Nanobody substitutions at the interface with a TANC1-like protein

The target was Protein TANC1-like from Percomorphaceae, possibly a single domain of it: MATSKPDILIILLQKLMEEGNLLYKKGKMKEAAQRYQYALRKFPREGFGDDLKAFKDLRVSLYLNLSRCRRKTNVSPSLSVPQTVLCF

The starting binder was a 124-residue nanobody: QVQLVESGGGLVQAGGSLTLSCVASGRTSGRLNMGWFRQAPGKEREFVAAISAIIGDTNYADSVKGRFTISRDDAKNTVYLQMNSLKPEETAVYYCAATYVYSAVMRPEQASYWGQGTQVTVSS

Computed backbone of the complex, before any changes:
Amino acid sequence: MATSKPDILIILLQKLMEEGNLLYKKGKMKEAAQRYQYALRKFPREGFGDDLKAFKDLRVSLYLNLSRCRRKTNVSPSLSVPQTVLCF
Amino acid sequence: QVQLVESGGGLVQAGGSLTLSCVASGRTSGRLNMGWFRQAPGKEREFVAAISAIIGDTNYADSVKGRFTISRDDAKNTVYLQMNSLKPEETAVYYCAATYVYSAVMRPEQASYWGQGTQVTVSS
């Protein structure tokens, strides 16, 4: 059964986000940020078509997760927000 | 578009068990992260459990840990919620939800798709 090219890309983005989330849970903020940033670079420039909602939701979530990583690197560990509140 | 259909709800005595099912159908752009929410009368809809699309990571609300188990059968596009040791306060409408975006605690606004809900009633 053939998978469309947008489906393959979306699955890759989902995998990169889930990998970033695991790194985040381990406290590896720099590595988590690298995964999220890499995922953001893989988005097509335009023309999402029928996949607009999936790409939009993924992009927003990746930006929020990246922002969370950056705030954690600028804030003491004792002020950390639990991952369940922000990465999702 | 994706449709989610829950089944398996019903009346059960306190301490009993029940299995909910949610079948996903329709075209998806990727794989769906799936989960369960519940809403008791007069309360806000709350997260129960979720399973991630790719890695299969599972997450549970603290109130159900150790008693509820979420699982997935990818061949059937079905997610299950096994509920054991049910309590009267768990009486609620249980909703299946799905999204392309995974979180450890899936919030209602992150869901792209919702089922119609299935009633679970736990008698004391």
């Amino acid at each position: 059964m053939a998978t469309s090219k947008p489906d393959i890309l979306i699955i890759l983005l989902q995998k990169l986000m889930e990998e970033g989330n695991l790194l985040y849970k381990k406290g590896k903020m720099k590595e988590a940020a690298q995964r999220y940033q890499y995922a953001l670079r893989k988005f097509p420039r335009e023309g999402f078509g029928d996949d607009l909602k999936a790409f939009k939701d993924l992009r927003v979530s990746l930006y929020l997760n990246l922002s969370r990583c950056r705030r954690k690197t600028n804030v003491s560990p004792s002020l950390s927000v639990p991952q369940t509140v922000l990465c999702f | 578009q994706v449709q989610l259909v829950e089944s398996g709800g019903g009346l059960v005595q306190a301490g009993g068990s029940l299995t909910l099912s949610c079948v996903a159908s329709g075209r998806t752009s990727g794989r769906l992260n799936m989960g369960w929410f519940r809403q008791a009368p007069g309360k806000e809809r709350e997260f129960v459990a979720a399973i991630s699309a790719i890695i299969g990571d599972t997450n549970y609300a603290d109130s159900v840990k150790g008693r509820f188990t979420i699982s997935r059968d990818d061949a059937k596009n079905t997610v299950y919620l096994q509920m054991n040791s049910l309590k009267p306060e768990e009486t609620a409408v249980y909703y299946c939800a799905a999204t392309y975006v995974y979180s450890a605690v899936m919030r209602p606004e992150q869901a792209s798709y919702w089922g119609q809900g299935t009633q679970v009633t736990v008698s004391s």

The site was mostly helical. Binder CDR2 lay against target Q14, K15, E18, L22 and K25, CDR1 reached target Q14 and D51, and CDR3 met target A54, D57, S61 and the loop residue F88. Numbering is sequential along each chain and follows no antibody scheme. All structures and outcomes here were computed, not measured.

1. For the I55→L and S103→R variant, the interface was predicted to bind better. L55 kept the backbone hydrogen bond and packing with target E18, but leaned on target E19 in place of L22. R103 gave up serine's packing on target F88 and only grazed target S61, while binder V101 gained packing on target M17. Leucine's different branching may have suited the helix, though neither substitution was tested alone. This design became the current lead.

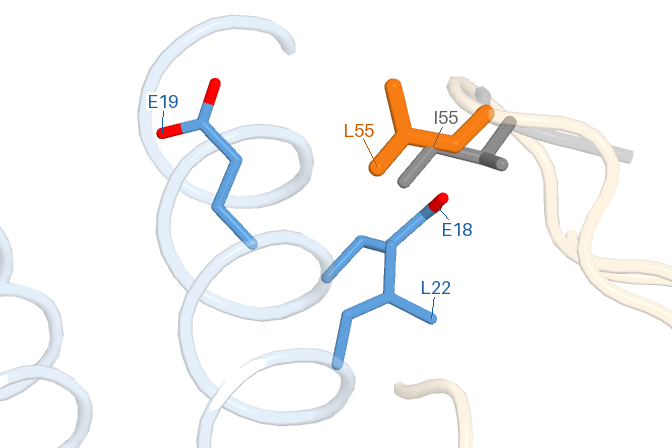
I55→L is shown beside target E18, E19 and L22, with the old side chain gray, the new one orange and target residues blue. Dashes in these pictures mark polar contacts in a single prediction; the discussion ignores those that don't recur across predictions.

2. For this binder, S52→D with Y102→N greatly hindered predicted binding. S52 had hydrogen-bonded to target E18, whereas aspartate put a like charge beside it, and binder A53 and I54 lost their backbone bonds to that glutamate. Repulsion probably outweighed the new hydrogen bond from N102 to the backbone of target C87. Both were dropped.

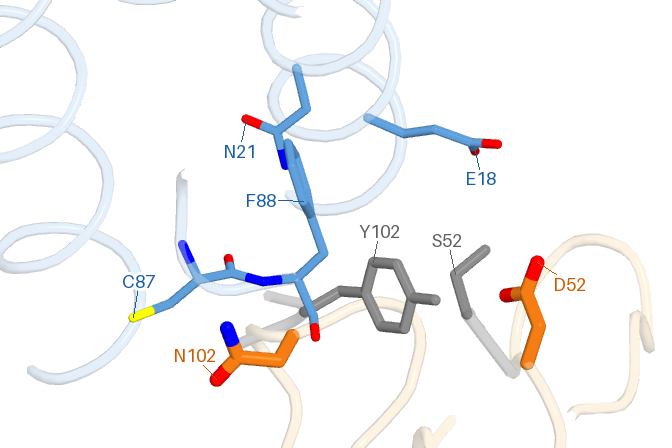
Y102→N and S52→D are shown with target E18, N21, C87 and F88.

3. The R27→K and S112→G substitutions left predicted affinity about the same and were not kept. K27 lost arginine's hydrogen bond to target S4, and G112, like serine, only brushed target K53. Neither original side chain seemed to contribute much.

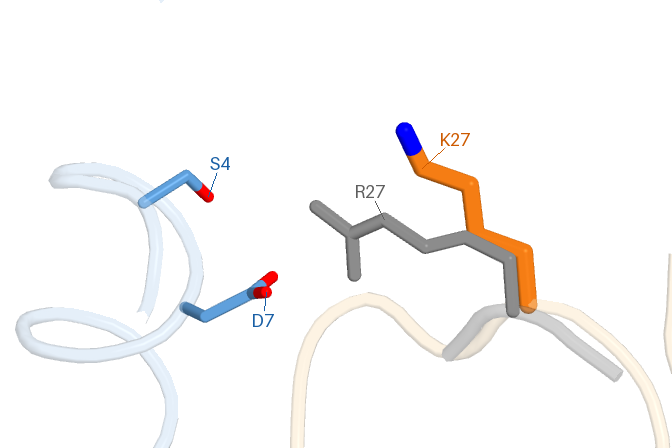
R27→K is shown with target S4 and D7.

4. With S52→T and I54→F in the binder, affinity was expected to fall. T52 preserved the contacts with target E18, and the larger F54 additionally reached target I11. However, binder R31 lost its own packing on that isoleucine, and binder S29 and V101 lost packing elsewhere. The ring may simply have displaced a neighbor. The current lead stood.

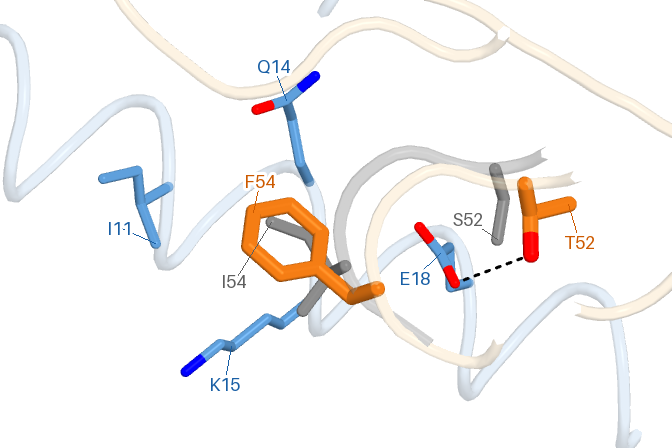
I54→F and S52→T are shown with target I11, Q14, K15 and E18.

5. The modeled complex suggested that G30→E with S52→V, versus the current lead, loosened binding greatly. E30 brought a negative charge near target D7, and V52, having no hydroxyl, lost the hydrogen bond to target E18. The pose shifted, and binder A53 also let go of that glutamate. Either substitution could have been costly, and neither was kept.

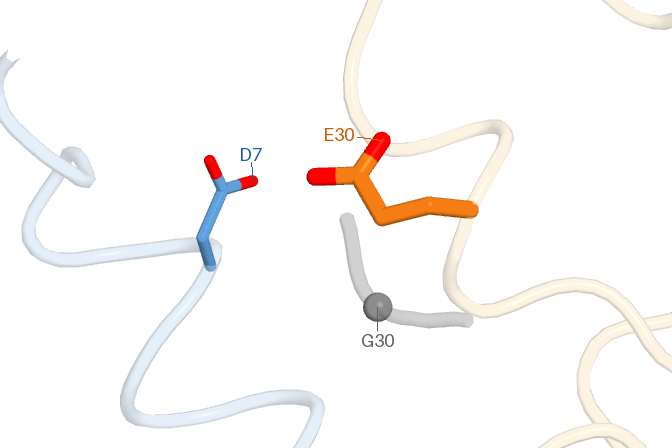
G30→E is shown near target D7, with the old binder laid onto the new pose.

6. For the S29→I and I54→V variant, predicted binding was far worse. I29 lost serine's hydrogen bond and packing with target D51, while the shorter V54 kept all of isoleucine's partners. The visible loss was at position 29, but reduced bulk at 54 may also have mattered. The pair was discarded.

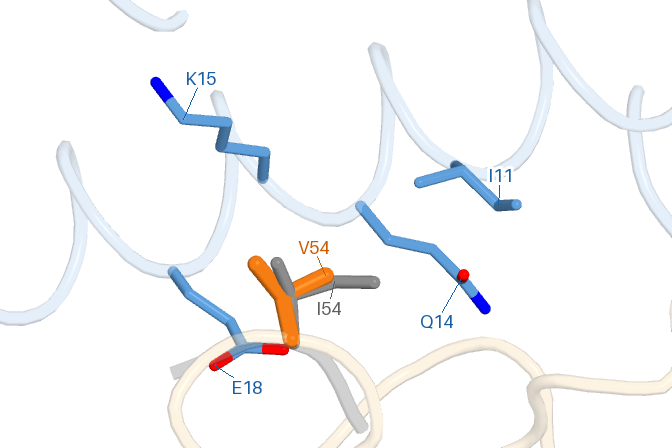
I54→V is shown with target I11, Q14, K15 and E18.

7. Together, S52→A, D57→E and Y100→R hindered modeled binding. In a different pose, A52 had no stable contact with target E18, and binder E57 lacked the salt bridge that aspartate had made with target K25. R100 formed a salt bridge with the target's own D57, apparently too little compensation for the CDR2 losses. None was retained.

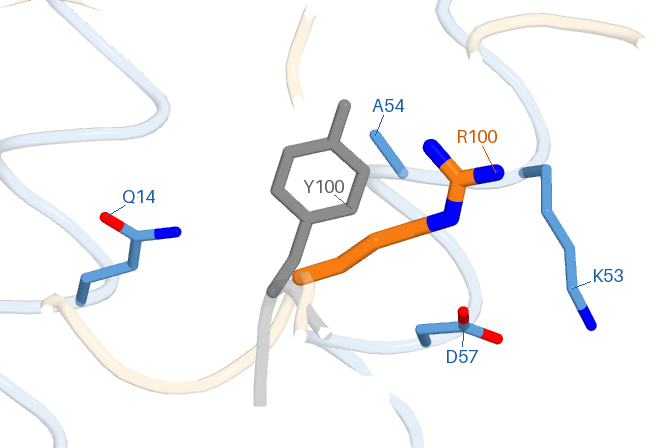
Y100→R is shown with target Q14, K53, A54 and D57.

8. The R31→S, D57→Q and V101→E substitutions severely compromised predicted affinity and were dropped. No reliable pose emerged, so only the old contacts offered clues. R31 had packed on target I11, binder D57 had paired with target K25, and V101 had sat against target M17, D57, L58 and S61. Glutamate would plausibly fit poorly on that partly hydrophobic, partly acidic patch.

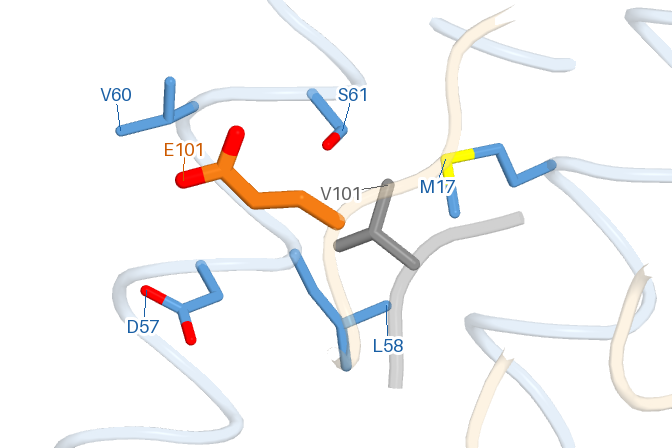
V101→E is shown with target M17, D57, L58, V60 and S61.

9. When the binder carried G30→S and Y102→V, its computed affinity fell. S30 gained packing on target I10, and V102 made a backbone hydrogen bond to target N21. In exchange, binder Y100 lost its backbone bond to target Q14, and binder S29 and V101 lost packing on target D51 and M17, respectively. Local gains seemed to cost more elsewhere, and the current lead remained.

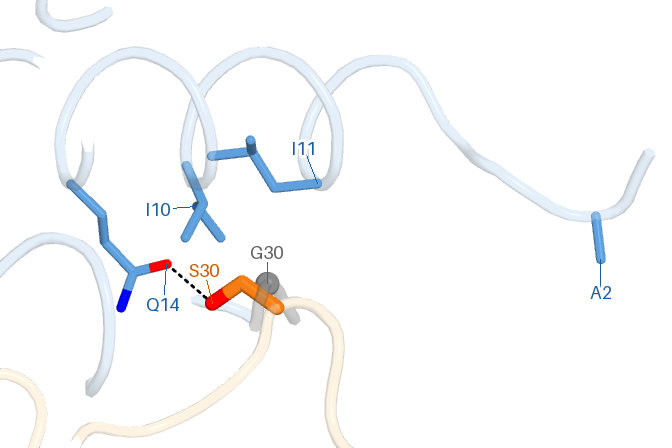
G30→S is shown with target A2, I10, I11 and Q14.

10. Modeling suggested that S29→I with S52→H loosened binding greatly, so neither was kept. The variant could not be placed with confidence. The two serines had hydrogen-bonded to target D51 and E18, respectively, and replacing small hydroxyl donors with bulkier groups may have disturbed both loops.

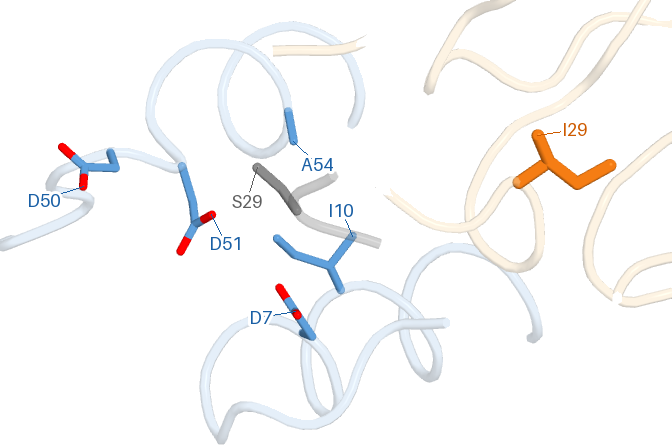
S29→I is shown near target D7, I10, D50, D51 and A54, with the variant laid onto the earlier design's pose.

11. For the S29→D and Y102→R variant, the interface was predicted to bind far worse, again without a trustworthy pose. Aspartate replaced a hydrogen-bond donor beside target D51, making repulsion a reasonable guess. Y102 had only skimmed target M17 and N21, and the effect of arginine there was unresolved. Both were set aside.

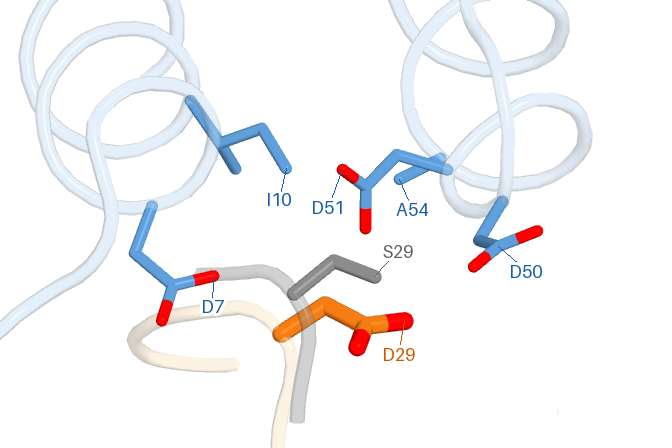
S29→D is shown with target D7, I10, D50, D51 and A54.

12. For this binder, G30→N, Y102→T and R103→T hindered predicted binding and were not adopted. N30 and T103 made only glancing contacts, and T102 formed a backbone hydrogen bond to target N21. Binder R31 gained a salt bridge with target D7, among other additions, while binder S29 came away from target D51. This mixed exchange did not clearly explain the decline.

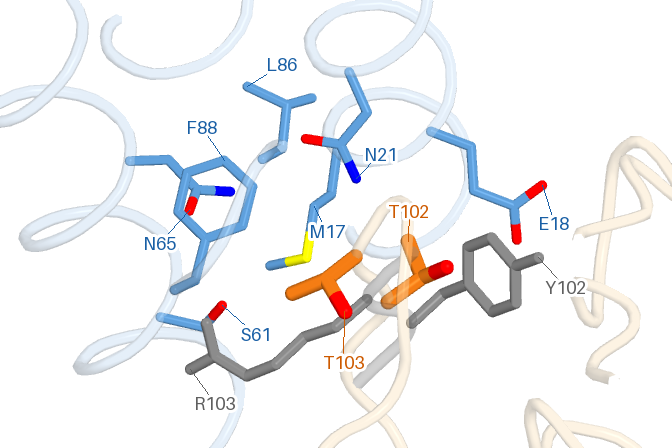
Y102→T and R103→T are shown with target residues including M17, N21, S61 and F88.

13. The G30→Y and S52→T substitutions compromised modeled affinity. Y30 packed on target D7 and I10 and hydrogen-bonded to target D51, while T52 still held target E18. But the pose shifted, separating binder S29 from target D51 and breaking the backbone bond between binder Y100 and target Q14. Position 30 may have had little room for a side chain. The current lead was unchanged.

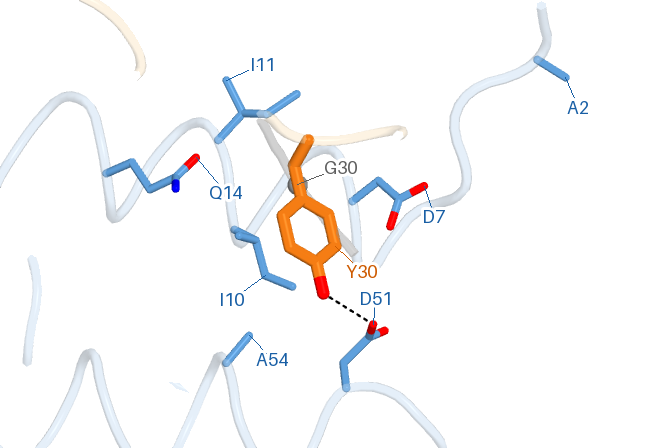
G30→Y is shown with target residues including D7, I10, Q14 and D51.

14. With S29→T and Y100→I in the binder, affinity was expected to rise. T29 traded target D51 for packing on target I10, plausibly through its added methyl group. I100 kept the backbone bond to target Q14 and packed on target Q14 and L58, where tyrosine had rested on target A54. A compact, branched side chain may have fitted better between these helices. Binder N59 also gained a hydrogen bond to target K25, though binder V101 lost packing on target S61. Both substitutions entered the current lead.

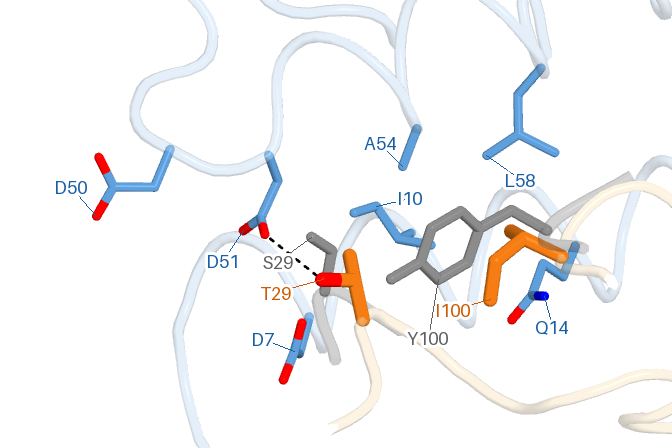
S29→T and Y100→I are shown with target residues including I10, Q14, D51, A54 and L58.

15. The modeled complex suggested that L55→G with V101→I loosened binding greatly. I101 kept valine's partners and added target S61, but G55 surrendered leucine's packing on target E18 and E19. The backbone bonds from binder positions 53, 54 and 55 to target E18 also disappeared. Flexible glycine probably unsettled the loop around this glutamate, and the pair was rejected.

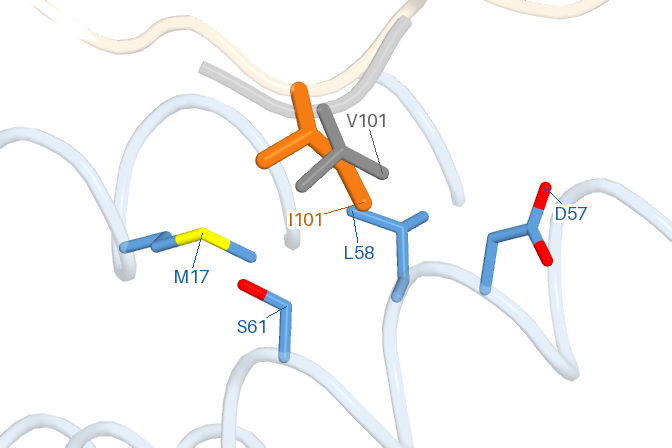
V101→I is shown with target M17, D57, L58 and S61.

16. For the S52→Y and I54→Y variant, computed binding was far worse. Y52 packed on target E18 without serine's hydrogen bond. Y54 hydrogen-bonded to target Q14 and reached target I11, which binder R31 lost, as in step 4. Binder Y102 gained contacts, but binder I100 lost its backbone bond to target Q14. The rings may have crowded the interface, and neither was kept.

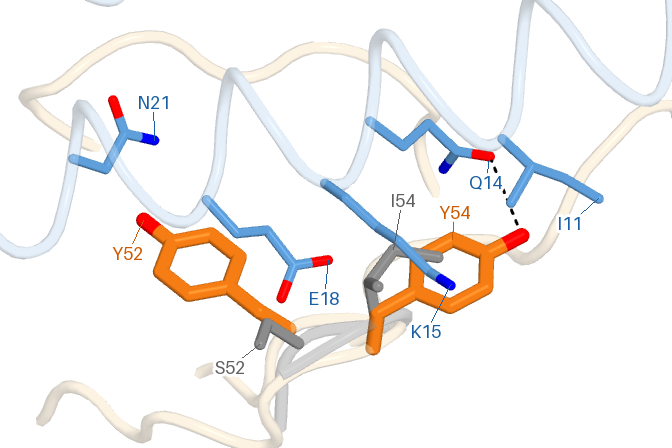
I54→Y and S52→Y are shown with target I11, Q14, K15, E18 and N21.

17. For this binder, T28→S with A104→H was roughly neutral for predicted binding. Position 28 still only grazed target D7. Unlike alanine, H104 packed on target F88, and both it and binder V105 formed backbone hydrogen bonds with that residue. Contacts with a possibly mobile chain end may have been worth little. The current lead stayed.

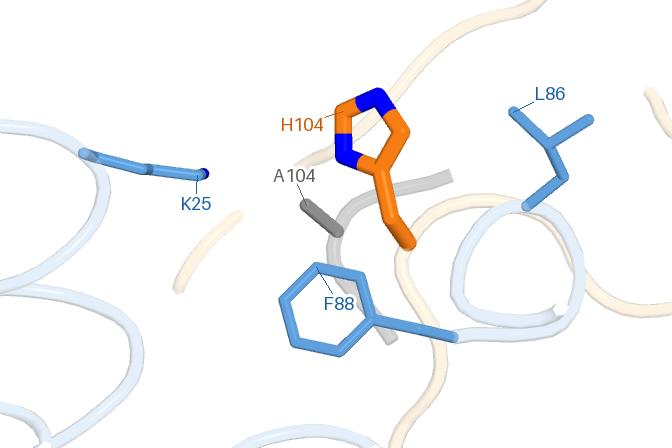
A104→H is shown with target K25, L86 and F88.

18. The T29→S and A53→G substitutions largely spared predicted affinity but were not carried forward. S29 returned from target I10 to a hydrogen bond with target D51, and binder I100 lost packing on target Q14. G53 kept the backbone bond to target E18, which required no side chain. Serine and threonine thus seemed similarly acceptable at 29.

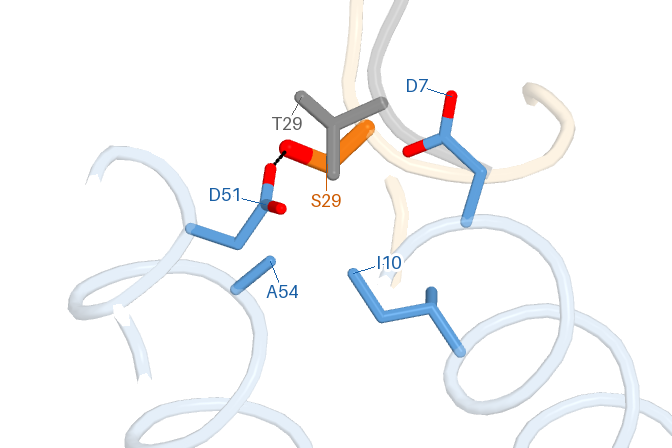
T29→S is shown with target D7, I10, D51 and A54.

19. When the binder carried R27→Y, T99→G and V105→I, its predicted affinity rose, and all three joined the current lead. Y27 lightly touched target D7, where arginine had made no stable contact. Position 99 had no stable contact before or after, and I105 lost valine's faint touch on target F88. The contacts did not explain the gain, although altered loop shape was one possibility.

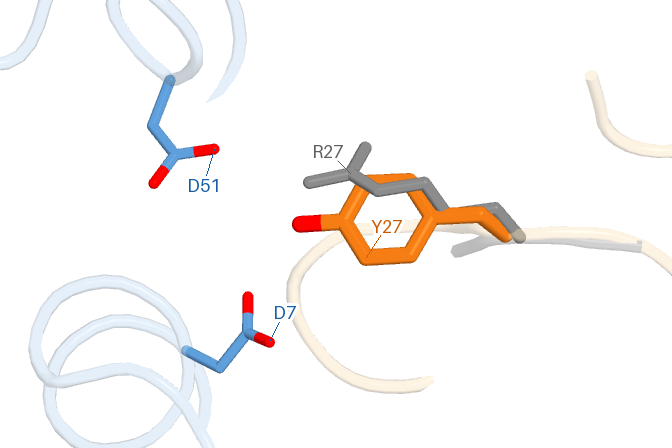
R27→Y is shown with target D7 and D51.

The best design came from step 19 and carried R27→Y, S29→T, I55→L, T99→G, Y100→I, S103→R and V105→I. It was predicted to bind far better than the start, with moderate confidence in its interface. Its sequence was: QVQLVESGGGLVQAGGSLTLSCVASGYTTGRLNMGWFRQAPGKEREFVAAISAILGDTNYADSVKGRFTISRDDAKNTVYLQMNSLKPEETAVYYCAAGIVYRAIMRPEQASYWGQGTQVTVSS

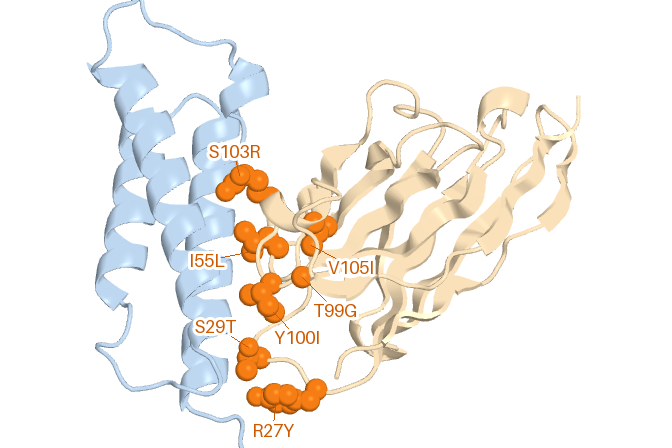
The whole final complex is shown with the target pale blue, the binder pale orange and side chains that differ from the start as orange spheres.

Above all, the predictions favored a CDR2 loop that cradled target E18, using the small hydroxyl side chain of binder S52 and the backbone of positions 53 to 55, with aliphatic I54 and L55 against the helix. Acidic D57 and polar N59 on the binder held target K25. Binder R31 laid its long side chain on target I11, and branched hydrophobic residues at binder 100 and 101 covered target Q14, D57 and L58. Serine or threonine suited binder position 29.

The predictions disfavored acidic residues at binder 29, 30, 52 and 101, all near target carboxylates, as well as isoleucine at 29, aromatic rings at 54 and glycine at 55. Every variant that replaced binder G30 or S52 fared worse, even when T52 kept its hydrogen bond. Because substitutions always came in groups, these preferences remained inferences, but the favored designs all kept the CDR2 hold on target E18 intact.